The target is bacterial single-stranded DNA-binding protein, which coats exposed DNA strands during replication and repair. Its sequence is: MLNKAELIGRLGADPEIRYTQNETPVAVFSLATNEQWKDQNGETKERTEWHRIVAWDKLAKICEDYLNKGKLVYVEGPLRTRSWEDKEGVTRRVTEVVARTIKMLDRAGDSGKEDVPPPVEEDIPF

The binder is a nanobody, numbered sequentially rather than by an antibody scheme, and it starts as: QVQLQESGGGLVQAGGSLRLSCATSTHDLSRYLMAWFRQAPGKEREFVAVLAGSKGRTDYANSVKNRFTISRDNAKNTVYLQMNSLKPEDTAVYYCAADDVYEVTADSKYDYNWGQGTQVTVSS

The site comprises a target helix running from K58 to Y66, the loop just after it, and a target strand from R100 to M104. All structures and outcomes here are computed predictions, plausible but never checked by measurement. Each variant is built on and compared with the incumbent, the best design so far, and substitutions are always in the binder.

Suppose someone swaps in R57Q/Y102K/T105I/A106G. Is that an upgrade for predicted binding? No, a large downgrade. In the incumbent, R57 in CDR2 forms a salt bridge with target D65, while the other three positions, in CDR3, lie along the target strand. Glutamine lacks the charge for that bridge, and glycine may loosen the loop. The model cannot place the variant reliably, so the cause stays open.

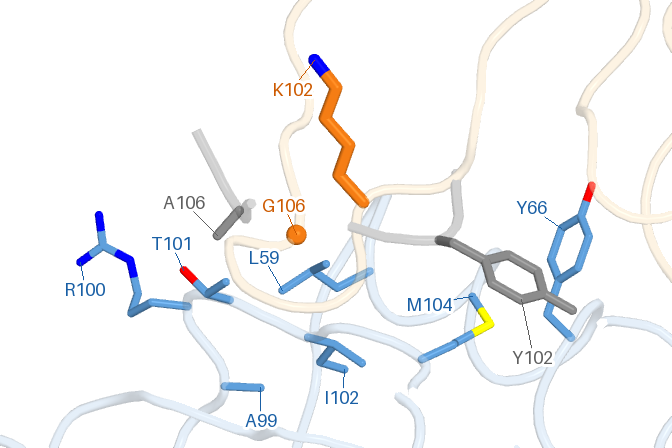
Y102K and A106G, overlaid on the earlier pose near target R100 and M104, with old side chains gray, new ones orange and target residues blue. Each close-up shows one of several predicted models, with close polar atoms joined by dashes; only those that persist from model to model count as bonds in the text.

Is the binder expected to bind better or worse after G53T/A106L/K109Y? Worse. Before the change, G53 in CDR2 has a backbone hydrogen bond to target Y66, A106 rests on target L59 and R100, and K109 in CDR3 has a backbone hydrogen bond to target K58. Added bulk could crowd these spots, but no trustworthy pose emerges to show it.

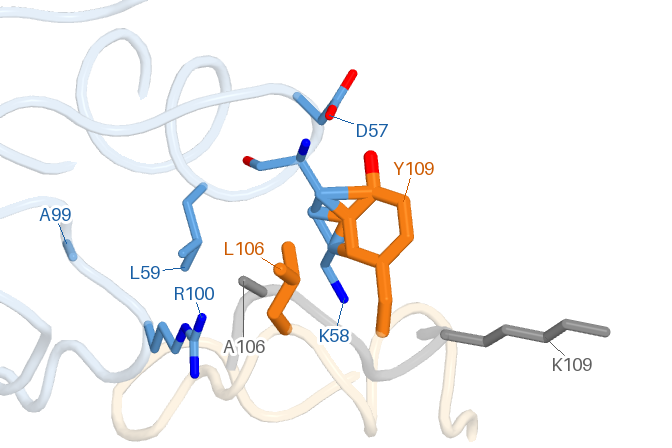
A106L and K109Y beside target K58, L59 and R100.

What, is the predicted binding consequence of S30G? Improvement. This CDR1 serine only grazes target Y66, and glycine grazes both Y66 and A108 of the target. Such faint contacts do not explain the gain, though glycine might let the loop settle more comfortably. The variant becomes the incumbent.

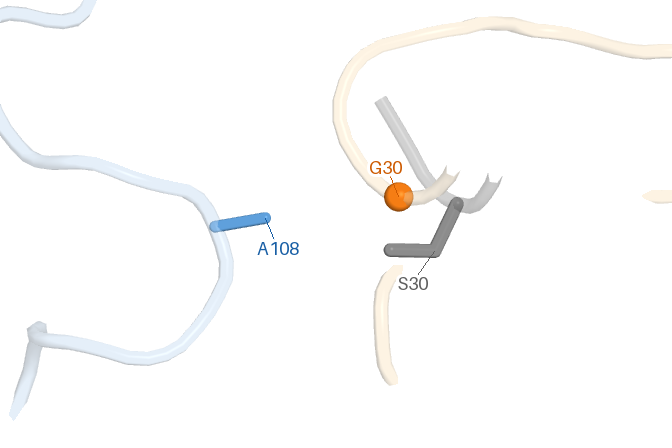
S30G near target A108.

Would bringing in D28S/D99A upgrade the modelled binding? Yes, an upgrade. Serine at CDR1 position 28 gives up most of the aspartate's contact with target A108, and alanine at CDR3 position 99 loses a faint touch on target K58. Elsewhere, binder T105 gains hydrogen bonds to target K58 and T101, and binder Y110 settles against target I62, while binder S54 and Y102 lose hydrogen bonds. Removing the two acids may help CDR3 reseat, and both substitutions are carried forward.

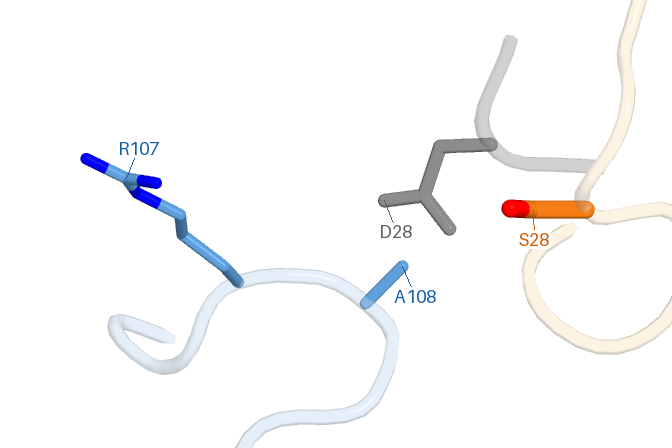
D28S near target R107 and A108.

Should A52F/R57D/S108H make the binder better or worse at binding, by prediction? Much worse. In CDR2, phenylalanine trades alanine's contacts with target D65 and Y66 for target K58, K61 and I62. D57 puts a negative charge beside target D65, replacing a salt bridge with likely repulsion. In CDR3, H108 leans on target K58 without the former backbone hydrogen bond. Binder Y32 and L33 also lose their hydrogen bonds to target Y66, suggesting a displaced grip on the helix.

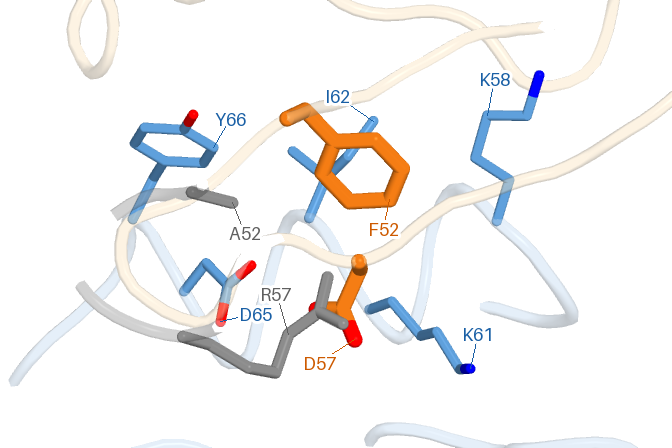
A52F and R57D beside target K61, I62, D65 and Y66.

Which word sums up the computed effect of S28T/G30E/G53L/Y110V on binding? Decline. T28 drifts off target A108 as E30 moves onto it. L53 loses glycine's backbone hydrogen bond to target Y66, and V110 barely reaches target K58, where tyrosine covered both K58 and I62. These losses on the helix plausibly outweigh the new contacts made by binder S54 and K55.

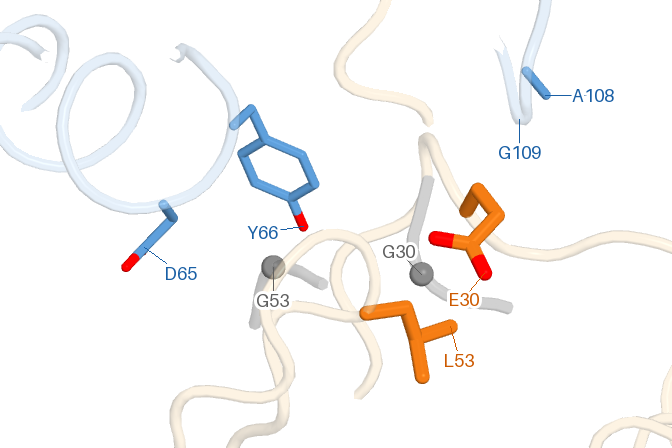
G30E and G53L near target D65, Y66 and A108.

Say G30E/S108T goes in. Is predicted binding upgraded? No, it is more of a wash. Position 30 still only brushes target Y66, and threonine keeps serine's backbone hydrogen bond to target K58. With those contacts unchanged, the incumbent stays.

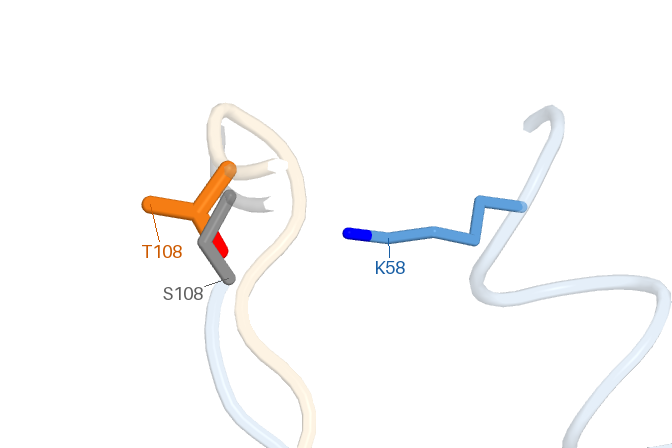
S108T beside target K58.

Does the model expect better or worse binding after A106V? Neither, it should be similar. Like alanine, valine rests against target L59 and R100 and pairs backbone to backbone with R100. There seems to be room for a small branched side chain, but no clear reward, and it is not adopted here.

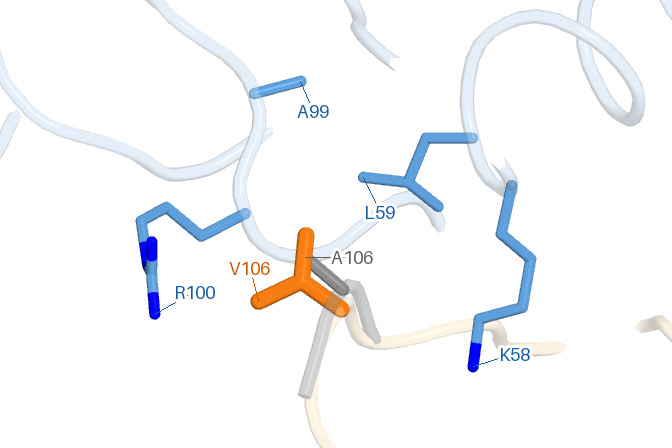
A106V among target K58, L59, A99 and R100.

What does S28N/G30A/A52S do to predicted binding? Decline, and a steep one. The two CDR1 positions scarcely touch the target in the incumbent, whereas A52 sits against target D65 and Y66. A hydroxyl there, or the loss of glycine's flexibility at 30, could be costly, but without a dependable pose neither idea can be checked.

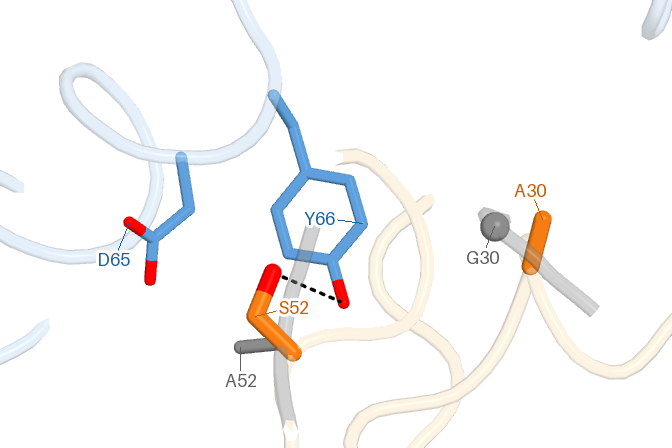
A52S and G30A near target D65 and Y66.

Suppose the substitutions are R31I/A52H/V101M/A106V. Is that an upgrade in the model? Yes, binding is predicted to improve. I31 in CDR1 remains peripheral. H52 keeps alanine's contacts with target D65 and Y66, and M101 in CDR3 keeps valine's with target I62 and Y66, so these larger side chains may fill the space around the helix better. V106 holds target R100 but leaves L59.

Binder K55 gains contact with target D65 and hydrogen bonds to the backbone of target E64 and L67, although binder Y32 and T105 each lose a hydrogen bond. Since A106V alone was neutral, the benefit probably involves the other substitutions. All four enter the incumbent.

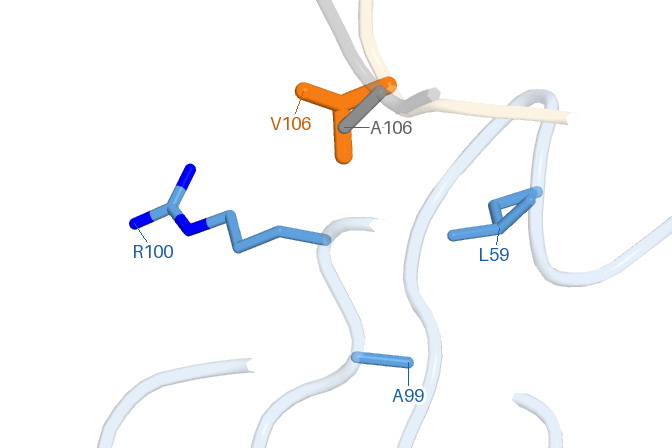
A106V beside target L59, A99 and R100.

Is binding predicted to be better or worse with E103G/V104Q/S108L/Y110R? Far worse, and the pose becomes uncertain. In the incumbent's CDR3, E103 lies against target T101 and K103, while V104 nestles among target L59, I62 and I102 and pairs with the backbone of I102. Polar glutamine should suit that hydrophobic patch poorly, and R110 would bring positive charge toward target K58, which S108 also contacts. Any of these changes could contribute.

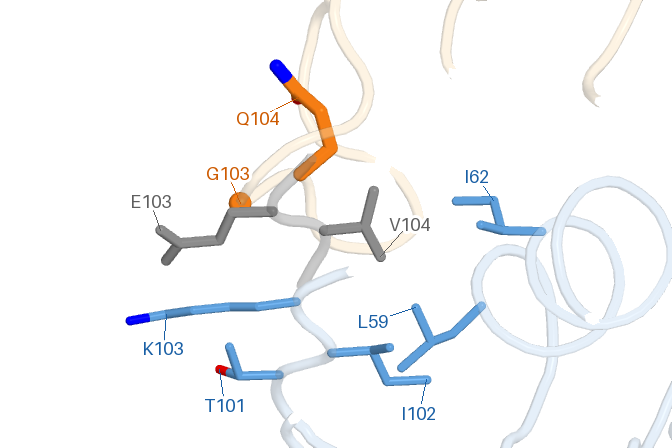
V104Q and E103G, overlaid on the earlier pose near target L59, I62, I102 and K103.

What verdict describes the expected binding consequence of Y32K/Y110A? Decline, by a wide margin. CDR1 position 32 barely meets target Y66 as either residue, but A110 loses tyrosine's contact with target K58. Binder H52 also slips off target Y66, and binder Y102 off target K103 and L105. These indirect losses suggest that one or both tyrosines help hold the loops in shape.

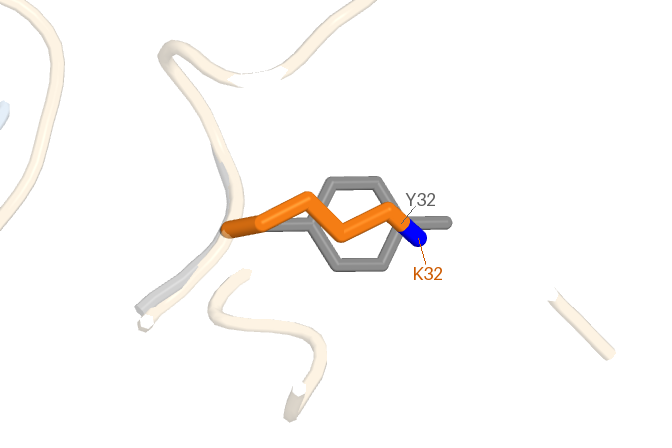
Y32K, with no target residue close enough to be drawn.

Imagine swapping in G53R/Y102F/E103F/S108K. Would computed binding get an upgrade? No, a severe downgrade. Arginine adds a long side chain where glycine bonds to target Y66, both phenylalanines alter the stretch facing the target strand, and K108 places a positive charge near target K58. Crowding and repulsion are plausible, but the variant has no reliable pose to confirm either.

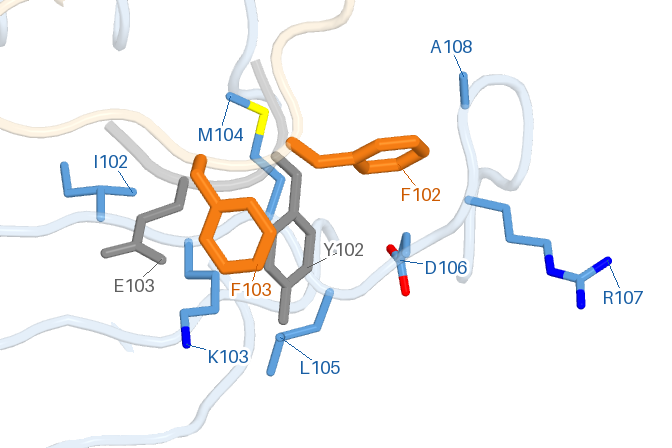
Y102F and E103F along the target stretch from I102 to A108.

Would the binder be expected to fare better or worse with I31R/L33A/H52K/V104I? Worse. R31 remains marginal, and I104 keeps valine's contacts. K52 gains a salt bridge to target D65, and binder A33 and Y32 gain backbone hydrogen bonds to target Y66. However, binder K55 lets go of target D65 and L67, and binder Y110 leaves target K58. The new polar contacts apparently fail to repay what is displaced.

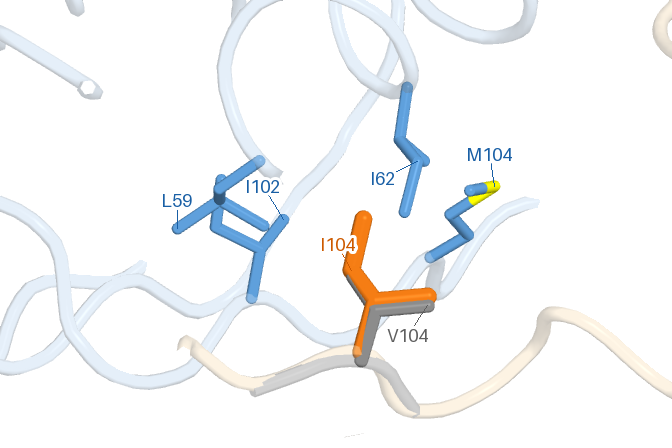
V104I among target L59, I62, I102 and M104.

How does one word capture the predicted binding effect of S54N/Y102K/S108T? Improvement. In CDR2, N54 turns serine's glancing contacts into a hydrogen bond with target N68, a plausible source of the gain. K102 gives up tyrosine's packing on target K103, M104 and L105 but keeps the backbone pairing with M104, so the ring appears dispensable. T108 preserves the bond to target K58. This variant takes over as incumbent, with no substitution separately credited.

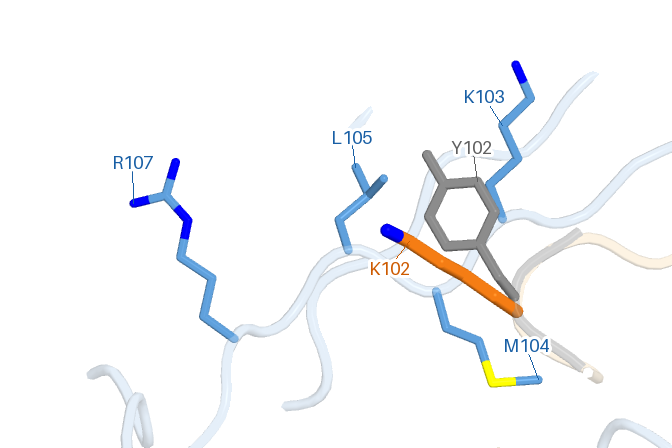
Y102K near target K103, M104, L105 and R107.

Suppose someone introduces Y32F/G53R/T105I. Is that an upgrade for modelled binding? No, a major downgrade. Y32 only skims target Y66 in the incumbent, G53 bonds to it through the backbone, and T105 rests on target T101. G53R and T105I have each appeared in another poorly predicted variant, which makes both suspect, but the model again finds no convincing pose.

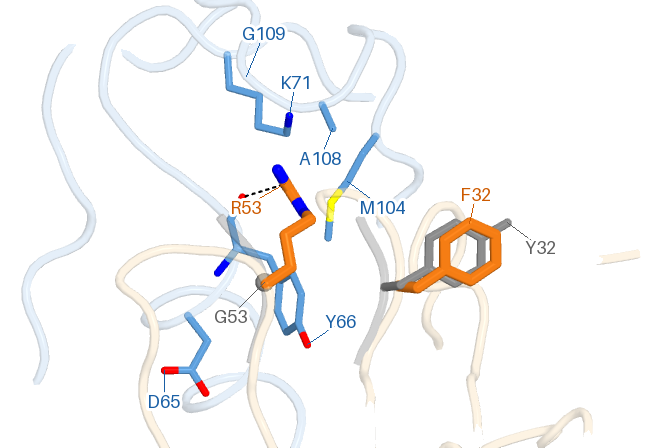
G53R and Y32F near target D65, Y66 and K71.

Is predicted binding better or worse after G53H? Much worse. Histidine loses the backbone hydrogen bond to target Y66 and hardly touches that residue. Binder H52 and N54 pick up contacts with it, without rescuing the variant. This lone substitution suggests that position 53 needs glycine's small size or backbone freedom, which fits the declines in variants carrying threonine, leucine or arginine there.

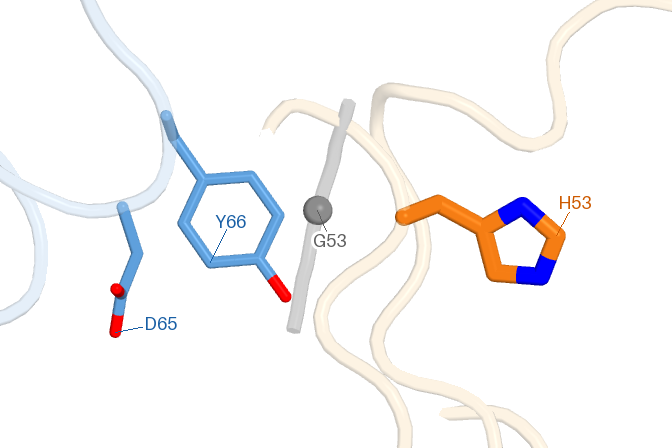
G53H beside target D65 and Y66.

How does R57P/M101W/K109Q affect expected binding? Decline, a large one. Proline cannot keep R57's salt bridge to target D65, and tryptophan may be too bulky for methionine's place against target I62 and Y66. K109 only grazes target K58 beforehand. With no credible pose for the variant, these explanations remain inferences.

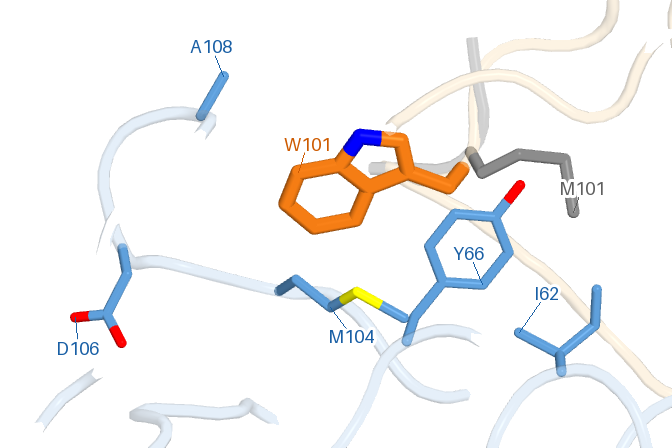
M101W near target I62, Y66 and M104.

The best design overall carries D28S/S30G/R31I/A52H/S54N/D99A/V101M/Y102K/A106V/S108T. It has a confidently modelled interface and is predicted to bind far better than the starting nanobody: QVQLQESGGGLVQAGGSLRLSCATSTHSLGIYLMAWFRQAPGKEREFVAVLHGNKGRTDYANSVKNRFTISRDNAKNTVYLQMNSLKPEDTAVYYCAAADMKEVTVDTKYDYNWGQGTQVTVSS

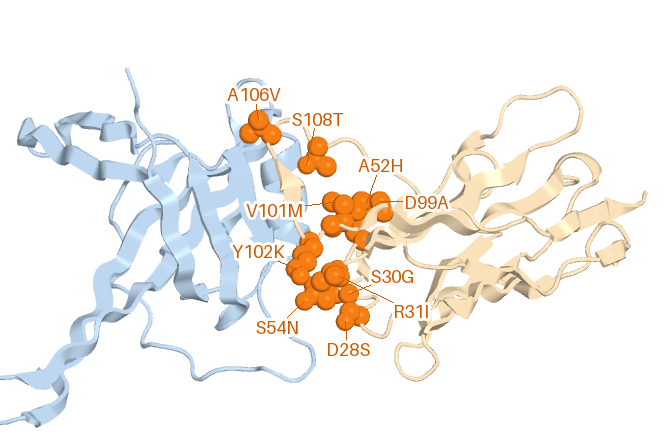
The final complex, with the target pale blue, the binder pale orange and the side chains that differ from the start as orange spheres.

Against this target, the predictions favor a CDR3 that pairs backbone to backbone with the strand, using binder positions 102, 104 and 106 opposite target M104, I102 and R100. Position 102 accepts tyrosine or lysine, and 106 accepts alanine or valine. Moderately sized hydrophobic side chains suit the helix face, with binder V104 against target L59, I62 and I102, and binder M101 against target I62 and Y66. Near target K58, the favored designs have serine or threonine at 108 and tyrosine at 110.

In CDR2, the predictions most clearly favor glycine at 53, bonded to target Y66. Around it they favor polar partners for the helix end: binder H52 and R57 at target D65, binder K55 at the backbone of target E64 and L67, and binder N54 at target N68. Any side chain at 53 is best avoided. The evidence from combined substitutions also argues against losing the positive charge at 57, putting a polar residue at 104, placing bulky residues at 108 and replacing the ring at 110.